The target is a four helix bundle protein from Bacteroidota.

Target sequence: MAYSDFNEKYRNRTKKFAVDIIRFYVDNCKNTDELKIIGKQLLRSGTSVAANFRAFTRGRSEAERFSKLCIVLEEADETEFWFEIIDEAELMEKSKFSHITNEAQELVKIFSTTRAKMKSNDLR

Starting nanobody, numbered sequentially along the chain: QVQLVESGGGLVQAGGSLRLSCAASGSISSIALIGWYRQAPGKQRELVAAISNRDRKLYADSVKGRFTLSRDNAKNTVYLQMNSLKPEDTAVYYCNVLTRGRYWGQGTQVTVSS

Modelled complex:
């Protein structure tokens, strides 16, 4: 995949991810104190994935790009973590969020590979 | 099953501090979320703060910056440090595992005088 194709694909994909989390929050996170509080964490981390990936695609140096990608990974991992807590604490039916959890897991895998390639090149 | 015992409540002047303790009979690191709730007279019980099995912390907006959660896995205990206390923090404070069934301890009274 060409570099510009990668940036455009994942810019769009992370934006959709953020929108899905916003919809999840609006539809599900107003009924209990637990979900209100966890939902605010999800809003912050999920939208931060999209915002920081956009910043990654506009990075002016490899150091800046690497830094932004590290943040993307941290926020995607945190997003997955809060859905994991929702599931383990049995706060709602898994079917309401499993598609978002699956996407978070895939994004972590994709961006971890990208970061590893960038780090390997930097160590040379 | 987890058994929870709270302690550390009392009477304090506004602006003062208290530290609540919650001792658990099971490993608290295996519980997805364990937290503190409070209930003032005539009000519904509300979540104050919670800590996850990966040491991630959640706070209600009304206490953020004033209350701090921590845990000591060696003592199987969760602590709530409450600073800059206000009269509106007056309530019975309960430790609870956030799961199906919602098991509660006996509660500990916190009273903040003006």
């Amino acid at each position: 995949m060409a570099y510009s194709d990668f940036n455009e694909k994942y810019r769009n994909r992370t934006k959709k991810f953020a929108v899905d989390i916003i919809r999840f929050y609006v539809d599900n996170c107003k009924n209990t104190d637990e979900l209100k509080i966890i939902g605010k964490q999800l809003l912050r981390s999920g939208t931060s994935v999209a915002a920081n990936f956009r910043a990654f695609t506009r990075g002016r140096s490899e150091a800046e790009r690497f830094s932004k990608l590290c943040i993307v990974l941290e926020e995607a991992d945190e997003t997955e973590f809060w859905f994991e807590i929702i599931d383990e604490a049995e706060l709602m039916e898994k079917s309401k969020f499993s598609h978002i959890t699956n996407e978070a897991q895939e994004l972590v895998k994709i961006f971890s590979t990208t970061r590893a390639k960038m780090k390997s090149n930097d160590l040379r | 099953q987890v058994q929870l015992v709270e302690s550390g409540g009392g009477l304090v002047q506004a602006g003062g501090s208290l530290r609540l303790s919650c001792a658990a009979s099971g490993s608290i690191s295996s519980i997805a979320l364990i937290g503190w709730y409070r209930q003032a007279p005539g009000k519904q019980r509300e979540l104050v703060a919670a800590i996850s099995n990966r040491d991630r912390k959640l706070y209600a907006d009304s206490v953020k910056g004033r209350f701090t959660l921590s845990r000591d896995n060696a003592k199987n205990t969760v602590y709530l440090q409450m600073n800059s206390l206000k009269p509106e923090d007056t309530a019975v404070y309960y430790c609870n595992v956030l799961t199906r069934g919602r098991y509660w301890g006996q509660g500990t009274q916190v009273t903040v005088s003006s």

All structures and binding effects described here were predicted by computation, and none was measured.

The first variant combined p.Leu58Ile and p.Tyr59Met in the binder's CDR2, and predicted affinity decreased. Leu58 had rested against the target's Ile37, Ile38, Gln41 and Trp82, whereas isoleucine, which branches closer to the backbone, no longer reached Ile38. Met59 gave up tyrosine's faint contact with target Ile37. Poorer hydrophobic fit was a plausible cause, and the starting design was retained.

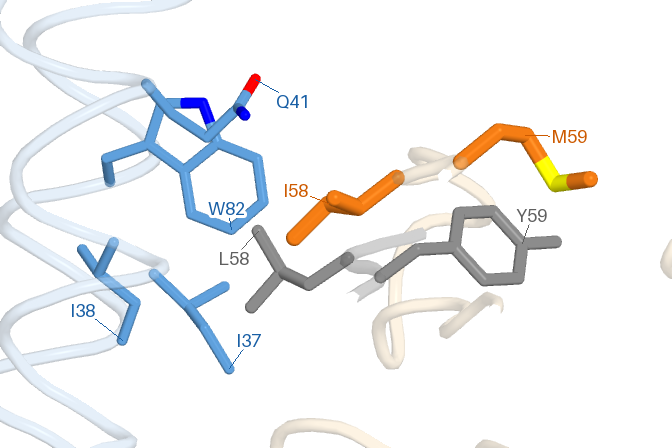
Substitutions p.Leu58Ile and p.Tyr59Met with target Ile37, Ile38, Gln41 and Trp82; old side chains are gray, new ones orange and target residues blue. Only one of the repeated predictions is pictured each time, with dashes for its possible hydrogen bonds; a bond that most other predictions lack is treated as absent in the text.

With p.Ala32Pro in CDR1 and p.Leu98Phe in CDR3, the nanobody outperformed the starting design in silico. Ala32 had only grazed the target's Ile85, Glu88 and Ala89, but proline settled against Glu88 and may have stiffened the loop. Phe98 met target Glu34 as leucine had, with a broader surface. Either could have supplied the gain, and both were carried forward.

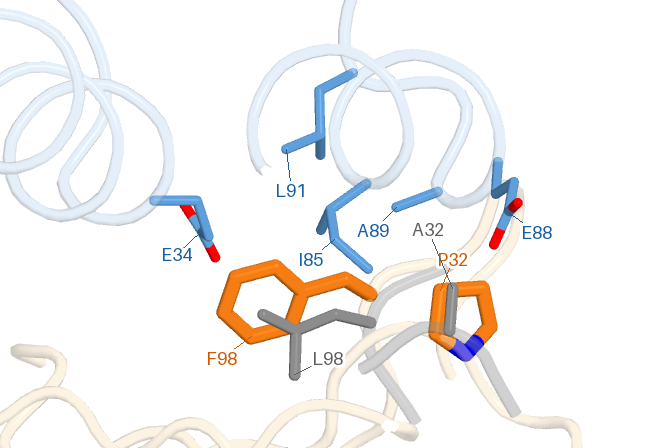
Substitutions p.Ala32Pro and p.Leu98Phe with target Glu34, Ile85, Glu88, Ala89 and Leu91.

Pairing p.Pro32Gln with p.Arg54Phe in CDR2 left predicted affinity essentially unchanged. Position 32 traded the target's Glu88 for Phe81, while Phe54 kept arginine's contact with Phe81 and added Glu78. Elsewhere, the binder's framework residue Leu47 lost its backbone hydrogen bond to target Asp33. Gains and losses may have cancelled, and neither substitution was kept.

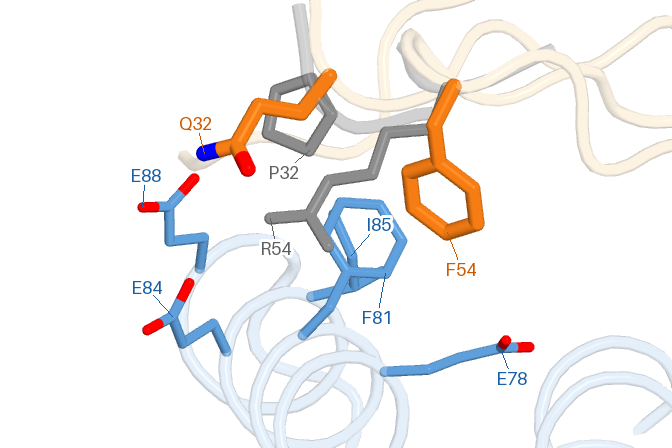
Substitutions p.Pro32Gln and p.Arg54Phe, the old binder laid onto the new pose, with target Glu78, Phe81, Ile85 and Glu88.

A variant carrying p.Leu33Trp in CDR1 and p.Arg100His in CDR3 underperformed the best design so far by a wide margin in silico. Leu33 had fitted against the target's Ile38 and Ile85, and Arg100 had only brushed Glu90. The new complex could not be modelled reliably, so crowding by the bulky tryptophan remained a conjecture.

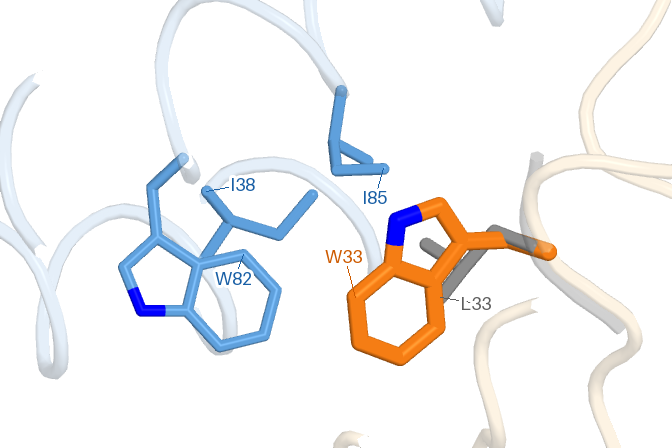
Substitution p.Leu33Trp, the variant laid onto the earlier pose, with target Ile38, Trp82 and Ile85.

Predicted affinity decreased when p.Arg56Trp and p.Leu58Trp were introduced together in CDR2. Arg56 had formed a salt bridge with the target's Glu78 while lying along Phe81 and Trp82. Trp56 lost that bridge and took over Gln41 and Trp82 from position 58, also touching Ile37, now the only partner of Trp58. The large rings seemed to replace the original interactions poorly and were discarded.

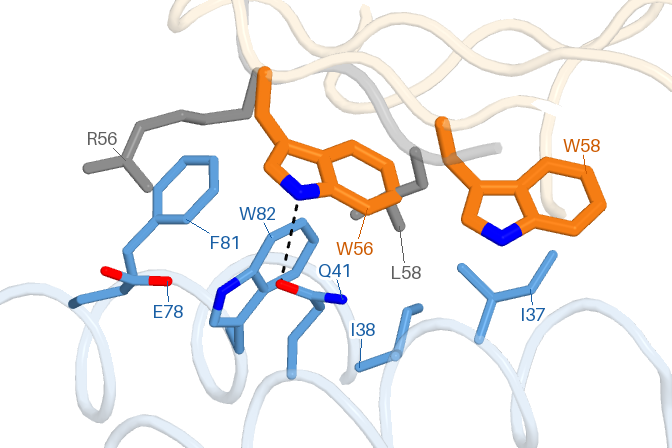
Substitutions p.Arg56Trp and p.Leu58Trp with target Ile37, Ile38, Gln41, Glu78, Phe81 and Trp82.

On its own, p.Ser52Phe in CDR2 increased predicted affinity. The small, polar serine had touched the target's Phe81, whereas phenylalanine reached a hydrophobic patch formed by Ile38, Trp82 and Ile85. The binder's Leu33 and Asn53 also gained contacts. Covering that nonpolar surface probably accounted for the improvement, and this variant became the best design so far.

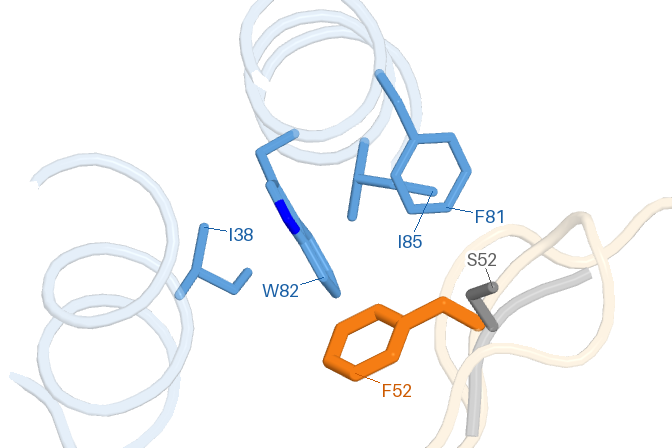
Substitution p.Ser52Phe with target Ile38, Phe81, Trp82 and Ile85.

The single CDR3 substitution p.Arg102Leu sharply decreased predicted affinity. Arg102 had made a salt bridge with the target's Glu34, which an uncharged leucine cannot form, and no dependable binding pose emerged. Because nothing else had changed, this pointed to the charge pair as an anchor, and arginine stayed.

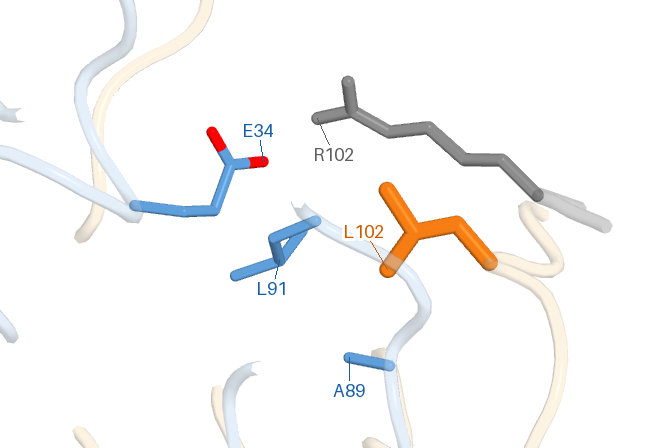
Substitution p.Arg102Leu with target Glu34, Ala89 and Leu91.

Next came p.Phe52Leu with p.Tyr59Arg, which greatly underperformed in silico. The ring covering the target's Ile38, Trp82 and Ile85 was removed, and a positive charge replaced a tyrosine that had scarcely met Ile37. The variant's placement on the target was too uncertain to show which change mattered.

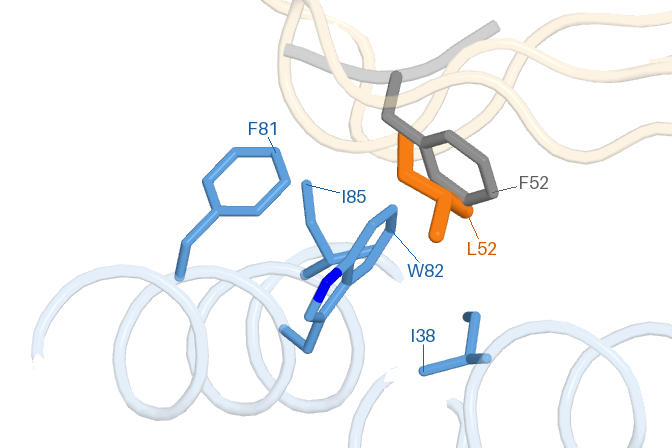
Substitution p.Phe52Leu, the variant laid onto the earlier pose, with target Ile38, Phe81, Trp82 and Ile85.

Combining p.Phe52Trp and p.Arg102Asn produced a large decrease in predicted affinity. No trustworthy complex was obtained. Asparagine, short and neutral, could not preserve the salt bridge to target Glu34. Since replacing Arg102 alone had already been so costly, the result said little about tryptophan at position 52.

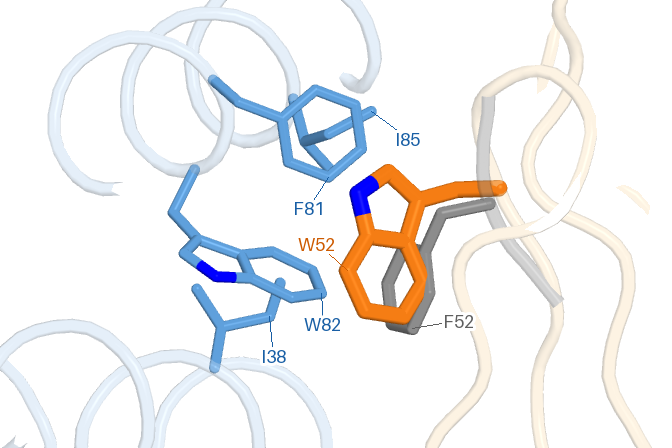
Substitution p.Phe52Trp, the variant laid onto the earlier pose, with target Ile38, Phe81, Trp82 and Ile85.

The variant with p.Leu33Tyr and p.Arg100Tyr also underperformed heavily in silico. In the best design so far, Leu33 lay against the target's Glu34, Ala89 and Leu91, and Arg100 bridged to Glu90. The tyrosines appeared in a different pose, Tyr33 against Phe81, Trp82 and Ile85 and Tyr100 against Glu74. This suggested that the earlier arrangement did not accommodate the pair.

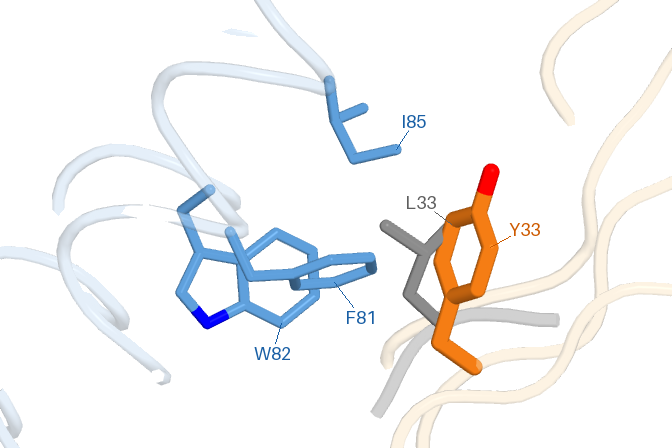
Substitution p.Leu33Tyr, the old binder laid onto the new pose, with target Phe81, Trp82 and Ile85.

Predicted affinity decreased steeply with p.Asn53Asp in CDR2 and p.Arg102His. Asn53 had contacted the target's Phe81 and Ile85 and hydrogen-bonded to Glu88, which could repel an aspartate. Histidine, being shorter than arginine and mostly neutral, was an unlikely stand-in opposite target Glu34. Without a credible pose, neither explanation could be checked.

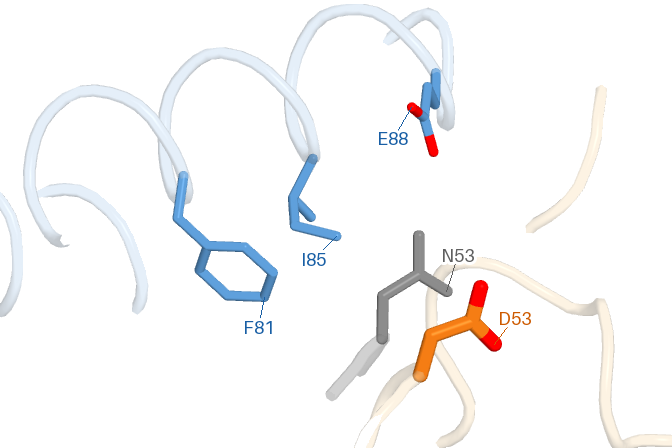
Substitution p.Asn53Asp with target Phe81, Ile85 and Glu88.

Together, p.Phe52Tyr and p.Phe98Asn greatly underperformed the best design so far in silico. Tyrosine added a hydroxyl to the ring facing the target's hydrophobic patch, and asparagine removed a ring that by now touched Ala89 and Leu91 as well as Glu34. Added polarity at either site may have been responsible, but the binding geometry was unresolved.

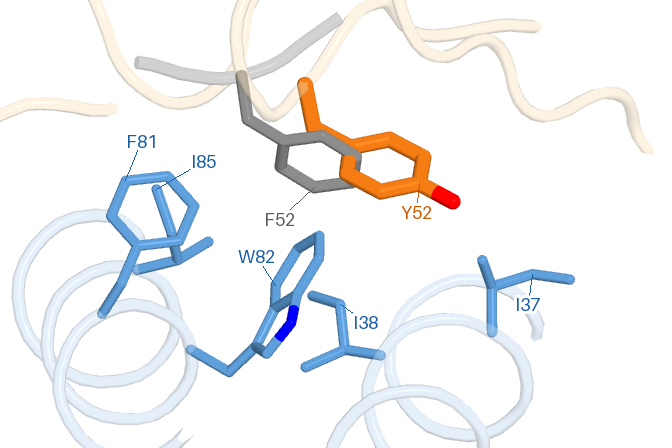
Substitution p.Phe52Tyr with target Ile37, Ile38, Phe81, Trp82 and Ile85.

When p.Phe52Ala was paired with p.Arg100Lys, predicted affinity increased. Alanine still touched the target's Trp82 and Ile85, while the binder's Leu58 regained Ile38 and Leu33 returned to Ile85. Lys100 only skimmed target Glu90, where arginine had made a salt bridge, and the binder's Asn53 lost its hydrogen bond to Glu88. These contacts did not clearly explain the gain, although the neighbouring leucines may have compensated for the missing ring. Both substitutions entered the best design so far.

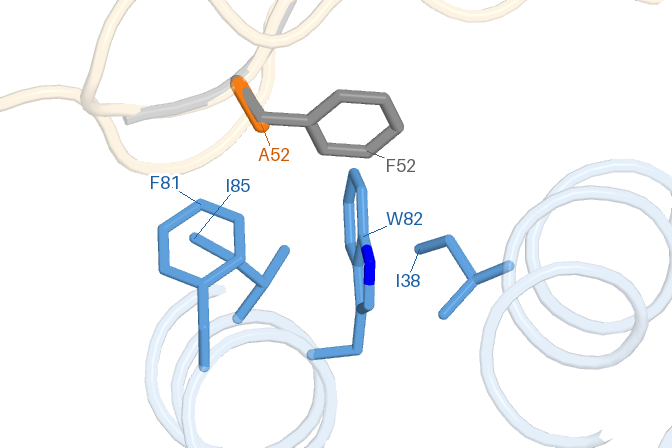
Substitution p.Phe52Ala with target Ile38, Phe81, Trp82 and Ile85.

Introduced alone, p.Pro32Leu caused a large decrease in predicted affinity. Proline had nestled against the target's Glu88 and Ala89, and the leucine variant could not be placed with confidence. Proline's compact shape may have suited this spot, but the much longer glutamine had been tolerated in an earlier pairing, so size alone was not a sufficient explanation.

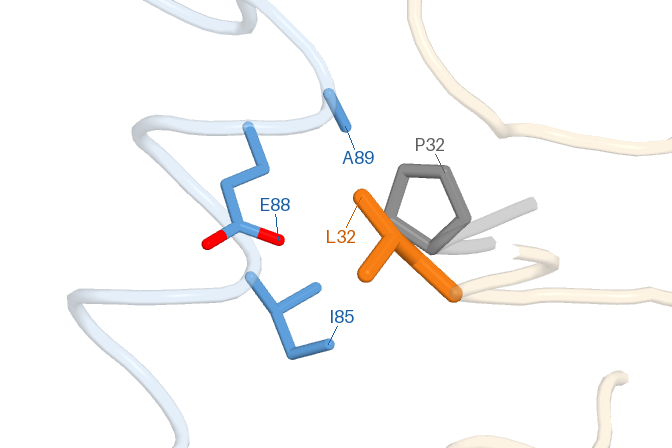
Substitution p.Pro32Leu with target Ile85, Glu88 and Ala89.

A variant bearing p.Arg56Ala and p.Arg102Met underperformed markedly in silico. Ala56 stayed in contact with the target's Phe81 and Trp82 but could not pair with Glu78, and Met102 lost Glu34 without finding another stable partner. The missing salt bridges were the likely cause, though their separate costs were unknown.

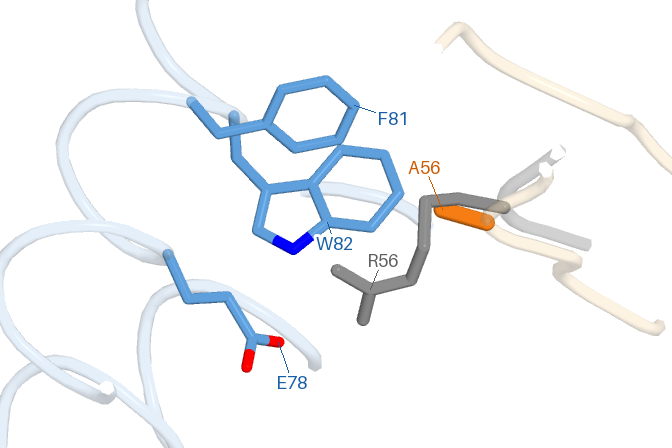
Substitution p.Arg56Ala with target Glu78, Phe81 and Trp82.

With p.Arg56Glu and p.Tyr59Arg, predicted affinity again decreased greatly. Glu56 retained the target's Phe81 and Trp82 but put a negative charge where arginine had paired with Glu78. Arg59 remained as marginal to target Ile37 as tyrosine had been, and the binder's Ala52 and Asn53 lost Ile85. The charge reversal was a reasonable suspect, but Arg59 had appeared in another poor variant too.

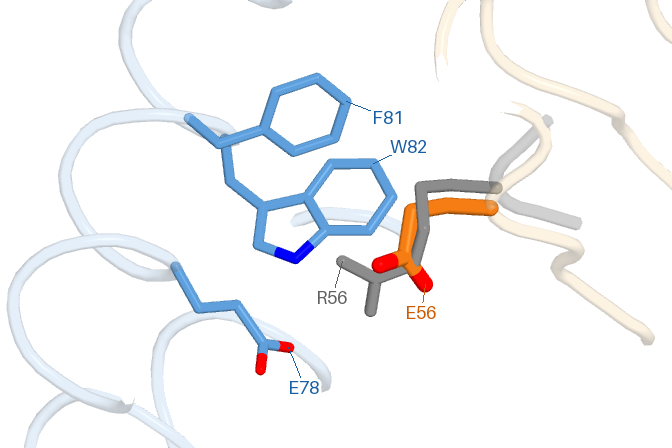
Substitution p.Arg56Glu with target Glu78, Phe81 and Trp82.

The pair p.Pro32Lys and p.Arg56Gln underperformed by a large margin in silico. Lys32 formed salt bridges with the target's Glu84 and Glu88 and touched Ile85, leaving Ala89 behind. Gln56 lost Glu78 and Phe81, keeping only Trp82, and the binder's Ala52 slipped from Trp82 and Ile85 to Phe81. The new charge pairs apparently did not offset these losses.

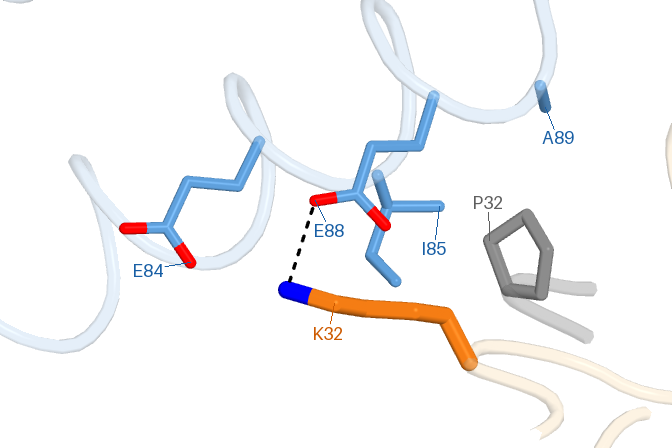
Substitution p.Pro32Lys with target Glu84, Ile85, Glu88 and Ala89.

Predicted affinity held roughly steady with p.Leu33Met and p.Asn53Met. Met33 extended leucine's contact with the target's Ile85 to Ile38 and Trp82, and Met53 met Phe81 and Ile85 as asparagine had. However, the binder's Ala52 lost Ile85, Leu58 lost Ile38 and Phe98 lost Ala89. The flexible methionines seemed mainly to redistribute the packing, and they were not adopted.

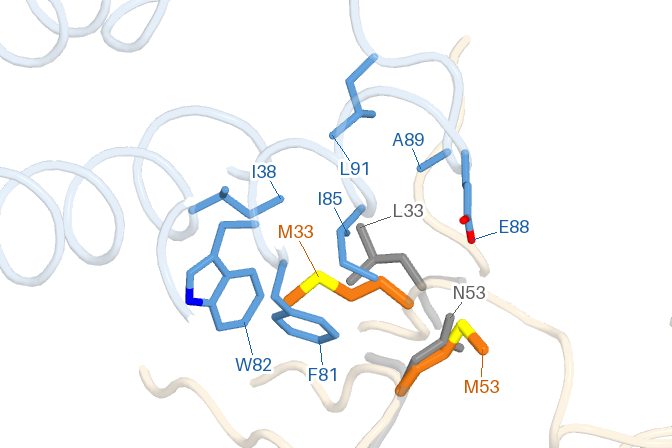
Substitutions p.Leu33Met and p.Asn53Met with target Ile38, Phe81, Trp82 and Ile85.

The best design overall therefore differed from the start by p.Ala32Pro, p.Ser52Ala, p.Leu98Phe and p.Arg100Lys. It far outperformed the starting nanobody in silico, and its interface was modelled with confidence.

Final sequence: QVQLVESGGGLVQAGGSLRLSCAASGSISSIPLIGWYRQAPGKQRELVAAIANRDRKLYADSVKGRFTLSRDNAKNTVYLQMNSLKPEDTAVYYCNVFTKGRYWGQGTQVTVSS

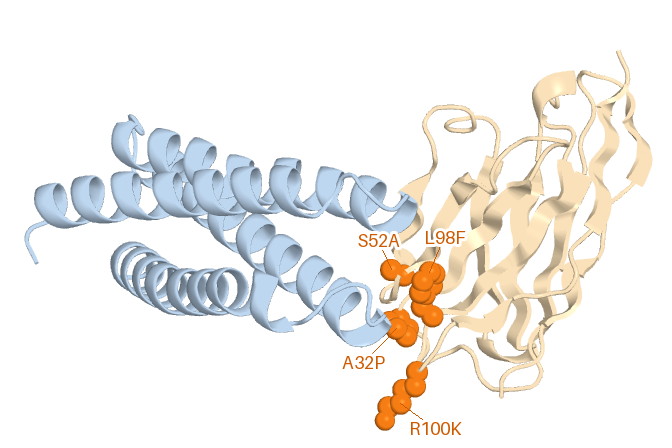
The whole final complex, with the target pale blue, the binder pale orange and side chains that differ from the start shown as orange spheres.

The predictions favored a binder that covered the target's hydrophobic Ile37, Ile38, Phe81, Trp82 and Ile85 and met the surrounding acids with positive charges. The clearest requirement was the binder's Arg102 opposite target Glu34, since every variant that replaced it fared far worse. Variants lacking Arg56, which paired with target Glu78 and lay along Phe81 and Trp82, also consistently lost ground, although each carried another substitution. The binder's Arg54 bridged to target Asp77 but appeared more replaceable, and position 100 needed no salt bridge. From the framework, Tyr37 and the backbone of Leu47 hydrogen-bonded to the target's Glu34 and Asp33, respectively.

For the nonpolar contacts, the models favored leucine at binder position 58, leucine or methionine at 33, and asparagine or methionine at 53. Position 52 did well with phenylalanine or, alongside Lys100, alanine. Pro32 against the target's Glu88 and Ala89 and Phe98 against Glu34, Ala89 and Leu91 completed the preferred set. The changes most clearly to avoid were losing Arg102 and putting leucine at 32. On weaker evidence from paired substitutions, the predictions also disfavored large aromatics at 33 or 58, a neutral or acidic residue at 56, arginine at 59 and a small polar residue at 98.